# Recognising a Burkholderiaceae chaperone with a nanobody

A small protein face of short strands and loops poses a mixed chemical problem: aromatic rings, charged groups and bare backbone lie side by side, and a binder must complement them together. The target here is a molecular chaperone from Burkholderiaceae, possibly a single domain of it, and the binder is a nanobody.

Target sequence: MKCASFRPDWLPPVTAVLAQMGAEISKSNGSGYAQIRCPIHGECNPSLSIHLERGNWRCFACGAAGGDVLELFRRARGLTFAQAARELGAWEGR

Starting nanobody: QVQLQESGGGLVQAGGSLRLSCAASRSIDDFEFINWYRQPPGMQRELVATIAGDDWIYYADSVKGRFTISRDRARNTVYLQMNSLKPEDTGVYYCNAEEFNEELHRFEQYWGQGTQVTVSS

Structure prediction before any mutation:
């Protein structure tokens, strides 16, 4: 309790985080993956694939990858872990 | 266990064509991504093309319009059709399959042994 500040169960769904980032996503075609323009290297073509439930992602153009949408949000915004968790509403306490 | 076996490499003149094949020992529907990489002489391995389980396809800019990735589920094989080949396309071409491991929260990668493609001027 005293040391638990990050609350992963409070993270929004992947689609809500992507909407907060202003990402335009392709339609899912039953695989669970969608494609967005990579917010890390700034390309106009959608080269980043993200799983809309699990949140794992990879940009096929620049090679950046992560295991959840929080990491994508953090890297795209240049934030620390705690800052990103706070902005997504997944931080308990001050 | 996953085994990937590439074939179809060889020596070809510039402007020519080759078709690479990657036969998998397991259903290719088990993988979320199947990739072709190449390693030019003296350079790092680079992504050439990707086909996802939902048929989403990505090409590196250097091969767009010349290369086509496809799959044949009945033959459990992924292909790379390479047209209008250039000397710059010379290298070892690798098939790579990827599966997401939820317990480890990362992709597991499986690699073929590679097939040499040499494009002469």
């Amino acid at each position: 309790m005293k040391c638990a500040s990050f609350r992963p169960d409070w993270l929004p769904p992947v689609t809500a985080v992507l909407a907060q980032m202003g990402a335009e996503i392709s339609k899912s075609n039953g695989s669970g993956y969608a494609q967005i323009r990579c917010p890390i290297h700034g390309e106009c073509n959608p080269s980043l694939s993200i799983h809309l439930e699990r949140g794992n992602w990879r940009c096929f153009a620049c090679g950046a990858a992560g295991g959840d949408v929080l990491e994508l949000f953090r890297r795209a915004r240049g934030l620390t872990f705690a800052q990103a968790a706070r902005e997504l509403g997944a931080w308990e306490g001050r | 266990q996953v085994q990937l076996q590439e074939s179809g490499g060889g020596l070809v003149q510039a402007g020519g064509s080759l078709r690479l094949s990657c036969a998998a020992s397991r259903s290719i529907d088990d993988f979320e991504f199947i990739n072709w990489y190449r390693q030019p002489p003296g350079m790092q391995r680079e992504l050439v093309a990707t086909i996802a389980g939902d048929d989403w396809i990505y090409y590196a800019d250097s091969v767009k319009g010349r290369f086509t990735i496809s799959r044949d589920r009945a033959r459990n094989t992924v292909y790379l059709q390479m047209n209008s080949l250039k000397p710059e396309d010379t290298g070892v071409y690798y098939c790579n399959a990827e599966e997401f491991n939820e317990e480890l929260h990362r992709f597991e990668q499986y690699w073929g042994q590679g097939t040499q493609v040499t494009v002469s001027s």

The structures and outcomes below come from a structural model, so they are plausible predictions that no experiment has checked. Residues are numbered sequentially along each chain, not by an antibody scheme. All mutations are in the binder, and each candidate is made from the running best and compared with it.

## The loops facing the target's arginines

The first candidate combines Phe100→Trp and Glu108→Leu in CDR3, and predicted binding is about unchanged. The larger ring rests on the target's Arg54 and Asn56, as the old one does, and position 108 stays out of steady contact. The binder's Glu102 loses its salt bridge to target Arg54. The starting design remains the running best.

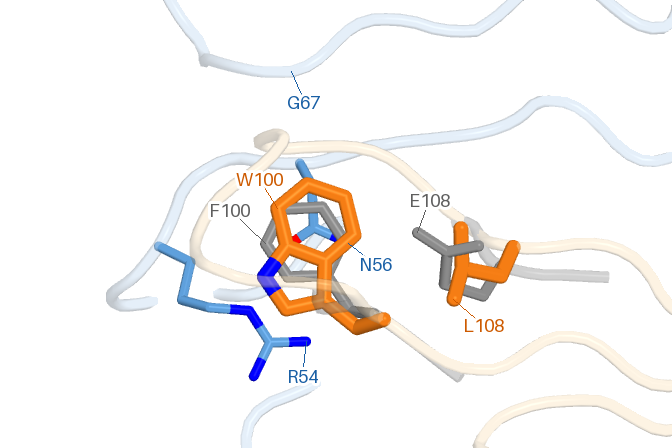
Phe100→Trp and Glu108→Leu with target Arg54, Asn56 and Gly67, showing old side chains in gray, new ones in orange and target residues in blue. Each close-up shows one of several predicted models, with close polar atoms joined by dashes; the text goes by what most predictions agree on, which may be fewer bonds.

Glu32→Asp in CDR1 with Glu98→Ala in CDR3 gives a far poorer predicted binder. The glutamates had formed salt bridges with the target's Arg54 and Arg58, respectively, and Glu32 had also hydrogen-bonded to target Tyr33. The model no longer places the binder reliably, perhaps because both charge pairs are disturbed at once.

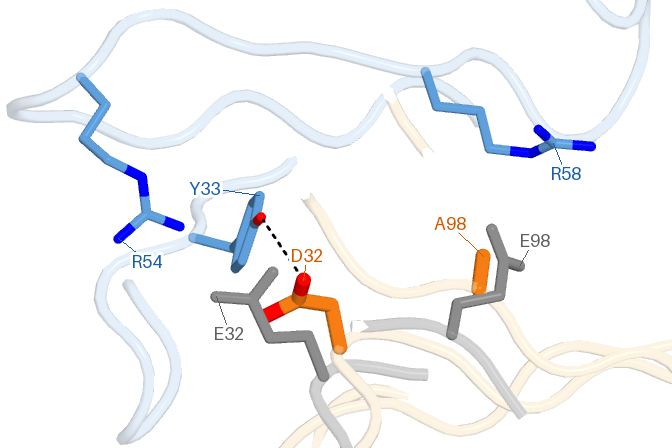
Glu32→Asp and Glu98→Ala beside target Tyr33, Arg54 and Arg58.

## CDR2 and the surface around target Phe60

Ile57→Thr, in CDR2, makes a poorer predicted binder. Neither side chain steadily touches the target, so the effect is probably indirect. Some contacts form elsewhere, but the binder's Glu32 and His105 lose their hydrogen bonds to target Tyr33 and the Gly67 backbone.

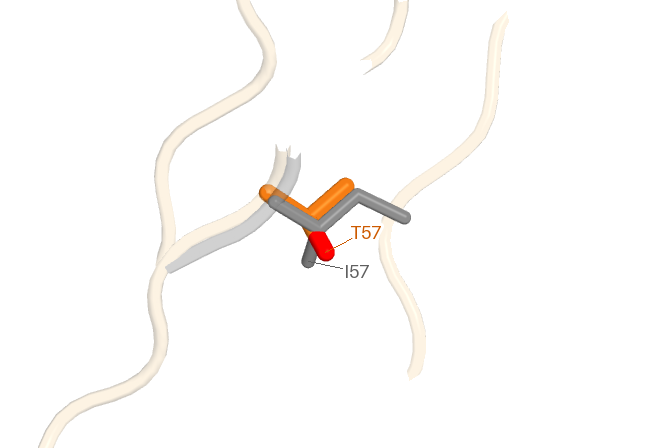
Ile57→Thr, with no target residue close enough to draw.

With Thr50→Asp in the same loop, the candidate is a much poorer predicted binder. Threonine had packed against the target's Phe60, and the mutant has no dependable pose. Burying a carboxylate against a nonpolar ring costs hydration, a likely explanation.

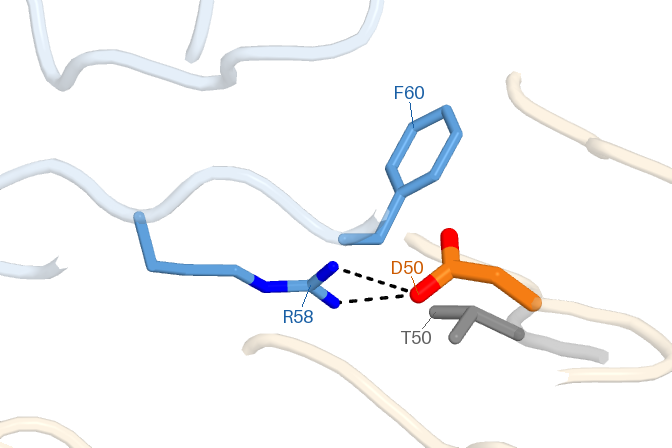
Thr50→Asp near target Arg58 and Phe60.

The CDR2 pair Asp54→Ala and Trp56→Phe also yields a far poorer predicted binder. Asp54 had hydrogen-bonded to the target's Asn29 and Ser31, while Trp56 covered target Gln35 and Phe60. A polar group and some ring surface go together, and the docking becomes too uncertain to say which matters more.

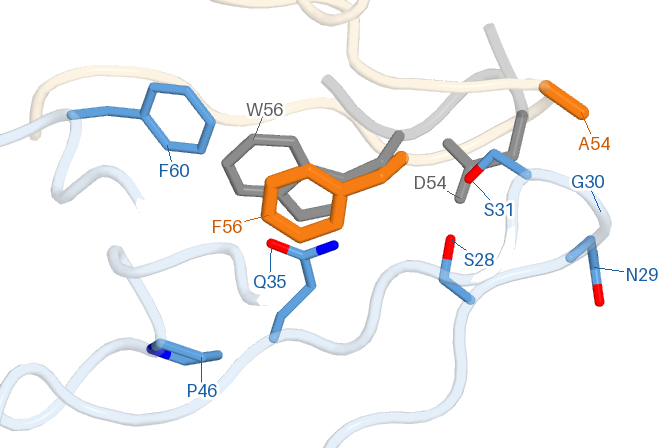
Asp54→Ala and Trp56→Phe with target residues including Asn29, Ser31, Gln35 and Phe60.

## Aromatic contacts along the target's strands

Phe100→Trp together with Phe107→Trp, both in CDR3, produces a better predicted binder. Trp100 adds the target's Gly67 to its contacts with Arg54 and Asn56. Phe107 had only grazed the target, whereas Trp107 lies across Tyr33, Asn56, Trp57 and Arg58 and hydrogen-bonds to the Trp57 backbone. Indole offers a broader face and an NH donor, which plausibly suit these strands. Both mutations enter the running best.

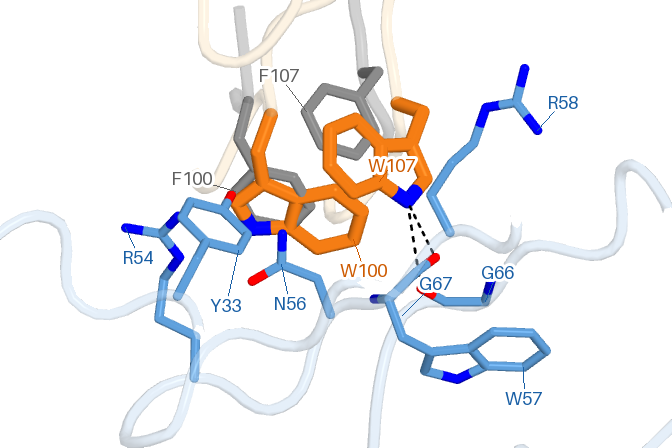
Phe100→Trp and Phe107→Trp among target Tyr33, Arg54, Asn56, Trp57, Arg58 and Gly67.

Next come Asp54→Tyr and Tyr58→Trp in CDR2, a far poorer predicted binder. Tyr54 gives up the hydrogen bond to target Ser31 and merely brushes Asn29. Trp58 skims target Pro46 and Ser47, where tyrosine had packed on Ser47, Phe60 and Ala61. The added bulk may stop the loop from seating.

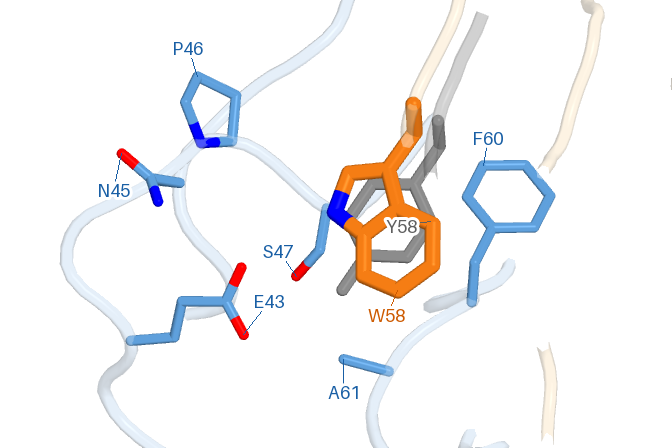
Tyr58→Trp near target Pro46, Ser47, Phe60 and Ala61.

A candidate carrying Glu98→Val and Trp100→Phe in CDR3 is a much poorer predicted binder. Valine cannot form the salt bridge to target Arg58, and phenylalanine offers less surface to target Arg54, Asn56 and Gly67. No trustworthy pose emerges, and either loss could be responsible.

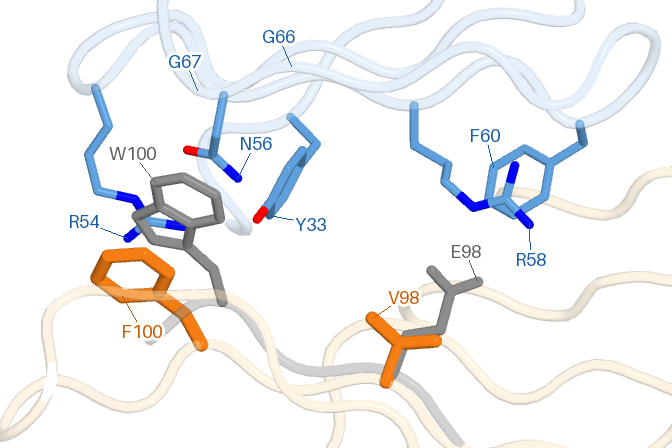
Glu98→Val and Trp100→Phe laid onto the earlier design's pose, near target Arg54, Asn56 and Arg58.

Pairing Tyr58→Trp in CDR2 with Trp107→Val in CDR3 leaves predicted binding roughly level, and neither is kept. Here Trp58 retains the packing on target Ser47, Phe60 and Ala61, which casts suspicion on Tyr54 in the earlier pair. Val107 loses nearly all the indole's contacts, and the binder's Asp54 lets go of target Ser31. The contacts do not explain why this costs so little.

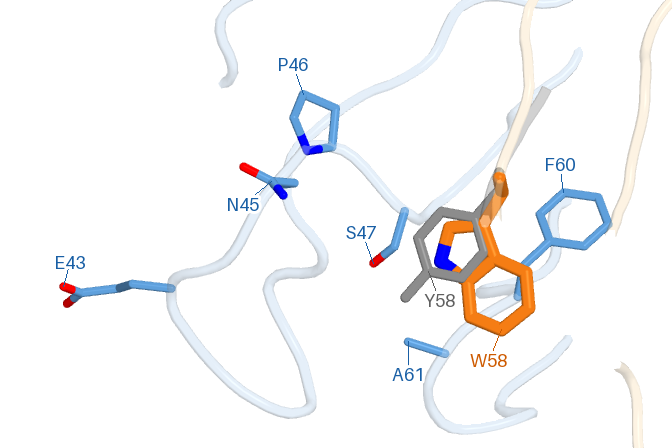
Tyr58→Trp with target residues including Ser47, Phe60 and Ala61.

## Polar contacts at the rim

Asp54→His in CDR2 plus His105→Leu in CDR3 makes a far poorer predicted binder. His54 only grazes the target's Asn29 and Gly30, without the bond to Ser31. Leucine's side chain cannot replace the histidine's hydrogen bond to the target's Gly67 backbone, and it loses steady contact. Two separate edges of the interface thus loosen together.

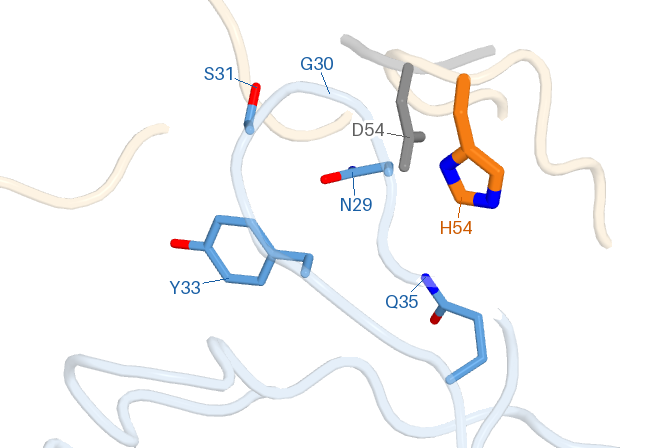
Asp54→His beside target Asn29, Gly30 and Ser31.

On its own, Glu32→Asp in CDR1 gives a better predicted binder and joins the running best. Aspartate keeps the hydrogen bond and packing with target Tyr33 but forgoes the salt bridge to Arg54, against which the binder's Glu102 now packs. A shorter, less flexible acid may hold the tyrosine at lower entropic cost. Its earlier failure probably depended on Ala98 or on the design then in use.

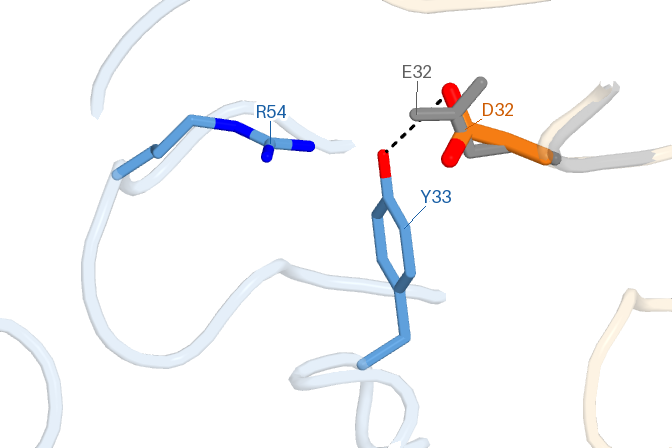
Glu32→Asp beside target Tyr33 and Arg54.

The CDR3 mutations Glu98→Ala and His105→Asn add up to a poorer predicted binder. Ala98 drops the salt bridge to target Arg58 and scarcely reaches Phe60, while the shorter Asn105 loses the bond to target Gly67. The binder's framework gains contacts around target Phe60 and Ala61, apparently too little compensation.

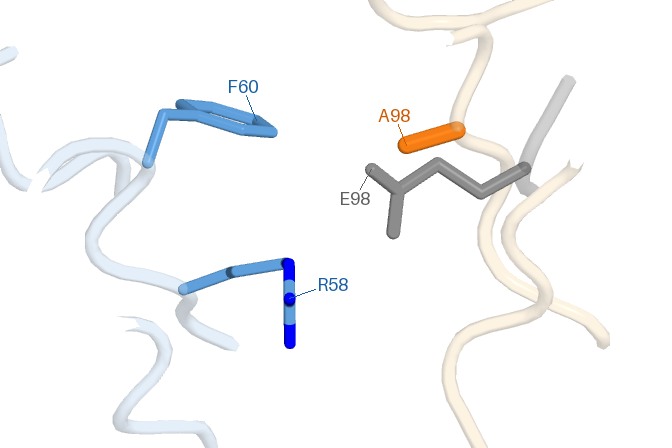
Glu98→Ala near target Arg58 and Phe60.

## The central rings and target Arg58

Phe33→Gln in CDR1 and Trp56→Gln in CDR2 together make a much poorer predicted binder. The phenylalanine had touched the target's Tyr33, Ser49 and Phe60, and the tryptophan its Gln35 and Phe60. Flexible amides are probably poor substitutes for these broad rings, and the model finds no convincing pose.

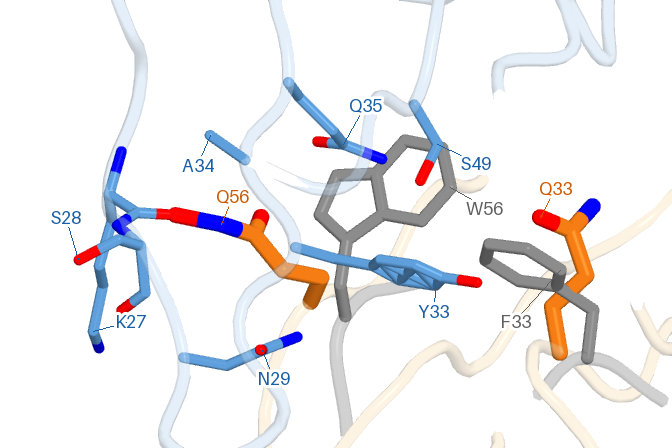
Phe33→Gln and Trp56→Gln with target residues including Tyr33, Gln35 and Ser49.

Glu99→Arg with Gln109→Asp, both in CDR3, is neither a better nor a poorer predicted binder. Position 99 has no steady contact either way. Gln109 had brushed target Arg58, but aspartate does not engage it, possibly because the binder's Glu98 already supplies a counter-charge. The running best stands.

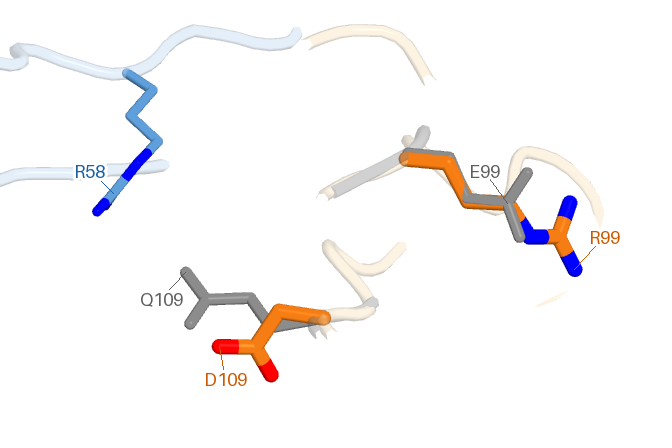
Glu99→Arg and Gln109→Asp with target Arg58.

A far poorer predicted binder results from Phe33→Leu in CDR1 and Trp100→His in CDR3. Both shrink a contact surface, the first against the target's Tyr33, Ser49 and Phe60, the second against its Arg54, Asn56 and Gly67. The placement becomes unreliable, suggesting that at least one position needs its larger ring.

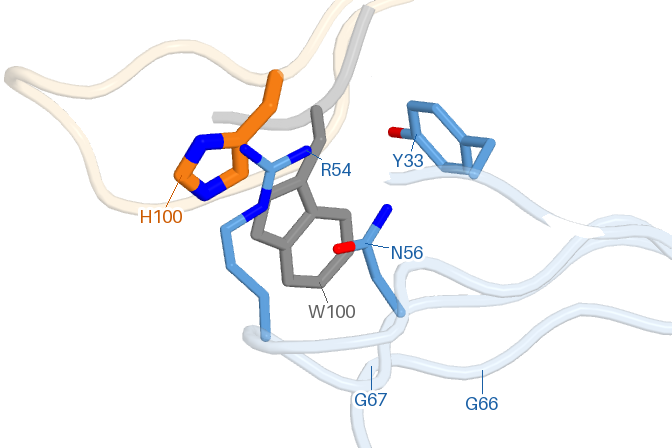
Trp100→His laid onto the earlier design's pose, near target Arg54, Asn56 and Gly67.

Combining Glu98→Ala and Gln109→Asp in CDR3 gives a better predicted binder, and both are carried forward. Asp109 takes over the salt bridge to target Arg58, and Ala98 packs on target Phe60. The binder's Asn35 now meets that ring as Thr50 and Trp56 leave it, and framework Tyr37 switches its hydrogen bond from Arg58 to the Phe60 backbone. Neither mutation brought a gain with other partners, so they probably cooperate: one clears room while the other preserves the charge pair.

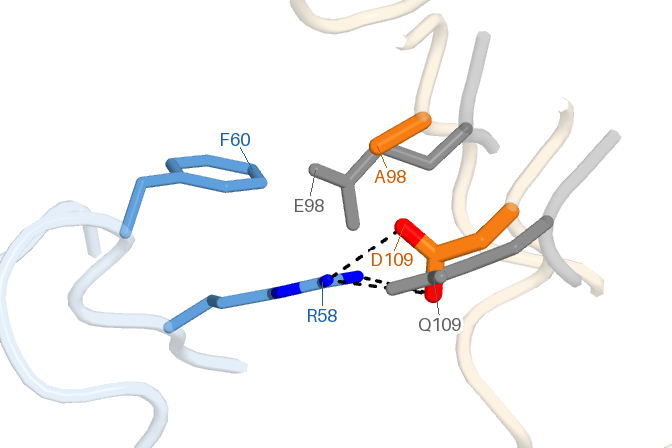
Glu98→Ala and Gln109→Asp beside target Arg58 and Phe60.

## The flanks of the site

Asn35→Ser in CDR1 with Asp54→Pro in CDR2 is a poorer predicted binder. Serine falls short of target Phe60. Proline packs on target Asn29 and Gly30 but cannot supply the hydrogen bond to Ser31. The binder's Tyr37 also loses its bond to the Phe60 backbone, and new packing elsewhere does not seem to make up the deficit.

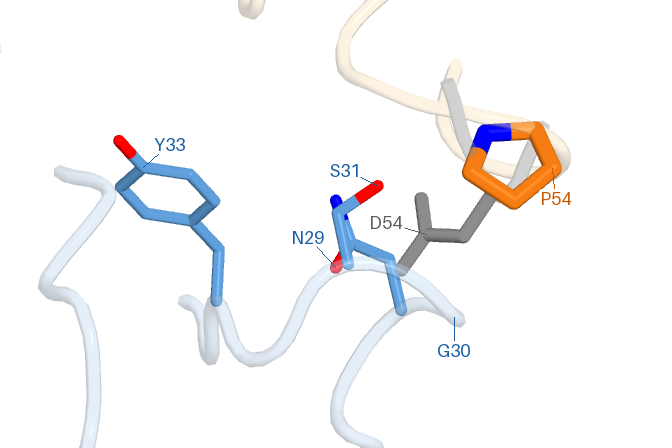
Asp54→Pro beside target Asn29, Gly30 and Ser31.

Trp100→Phe alone, in CDR3, makes a far poorer predicted binder. The smaller ring keeps the target's Asn56 and Gly67 but loses Arg54, and the binder's Asp54 parts from target Ser31. Indole's stronger attraction for a cation may matter here, although the first candidate suggests that this advantage depends on the rest of the design.

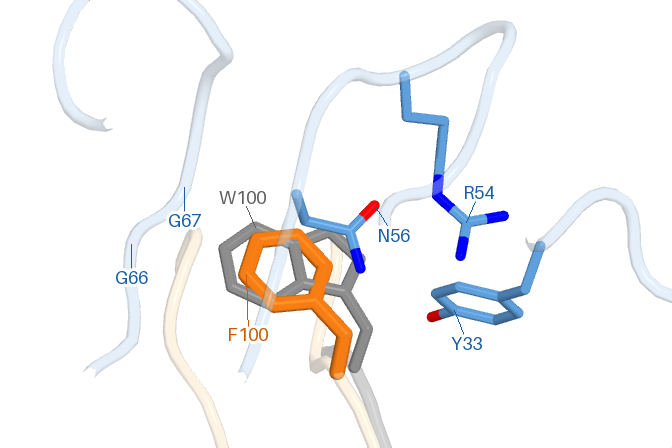
Trp100→Phe near target Arg54, Asn56 and Gly67.

## The assembled interface

The best design carries Glu32→Asp, Glu98→Ala, Phe100→Trp, Phe107→Trp and Gln109→Asp. It is a far better predicted binder than the start, with a confidently modelled interface.

Final nanobody: QVQLQESGGGLVQAGGSLRLSCAASRSIDDFDFINWYRQPPGMQRELVATIAGDDWIYYADSVKGRFTISRDRARNTVYLQMNSLKPEDTGVYYCNAAEWNEELHRWEDYWGQGTQVTVSS

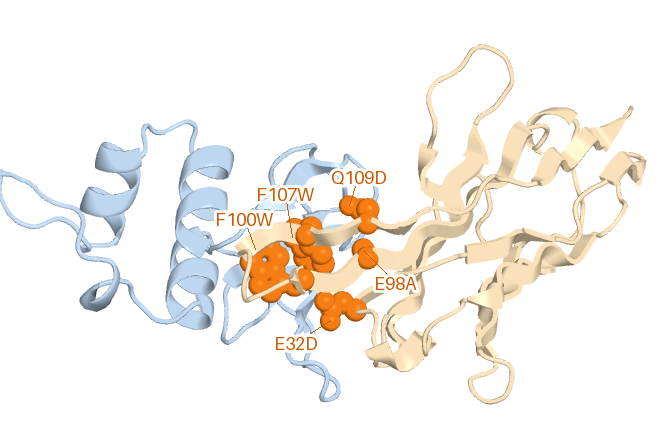
The final complex, with the target pale blue, the binder pale orange and side chains that differ from the start as orange spheres.

The predictions favor broad aromatic faces over the target's strands: binder Trp100 against Arg54, Asn56 and Gly67, and binder Phe33 against Tyr33, Ser49 and Phe60. The binder's Trp107 and Tyr58 add contacts but appear more replaceable. Target Arg58 is best served by an acid, here Asp109, paired with a small Ala98 that leaves room for target Phe60.

At the rim, the predictions favor binder Asp32 bonding to target Tyr33, Asp54 to Ser31, and His105 to the Gly67 backbone. The evidence for Phe33, Asp54 and His105, as for keeping the binder's Trp56, comes only from paired mutations. The changes to avoid are shrinking the binder's rings at 33, 56 and 100, placing an acid at 50 beside target Phe60, and leaving target Arg58 without a counter-charge. Even Ile57, which makes no steady contact, appears worth keeping.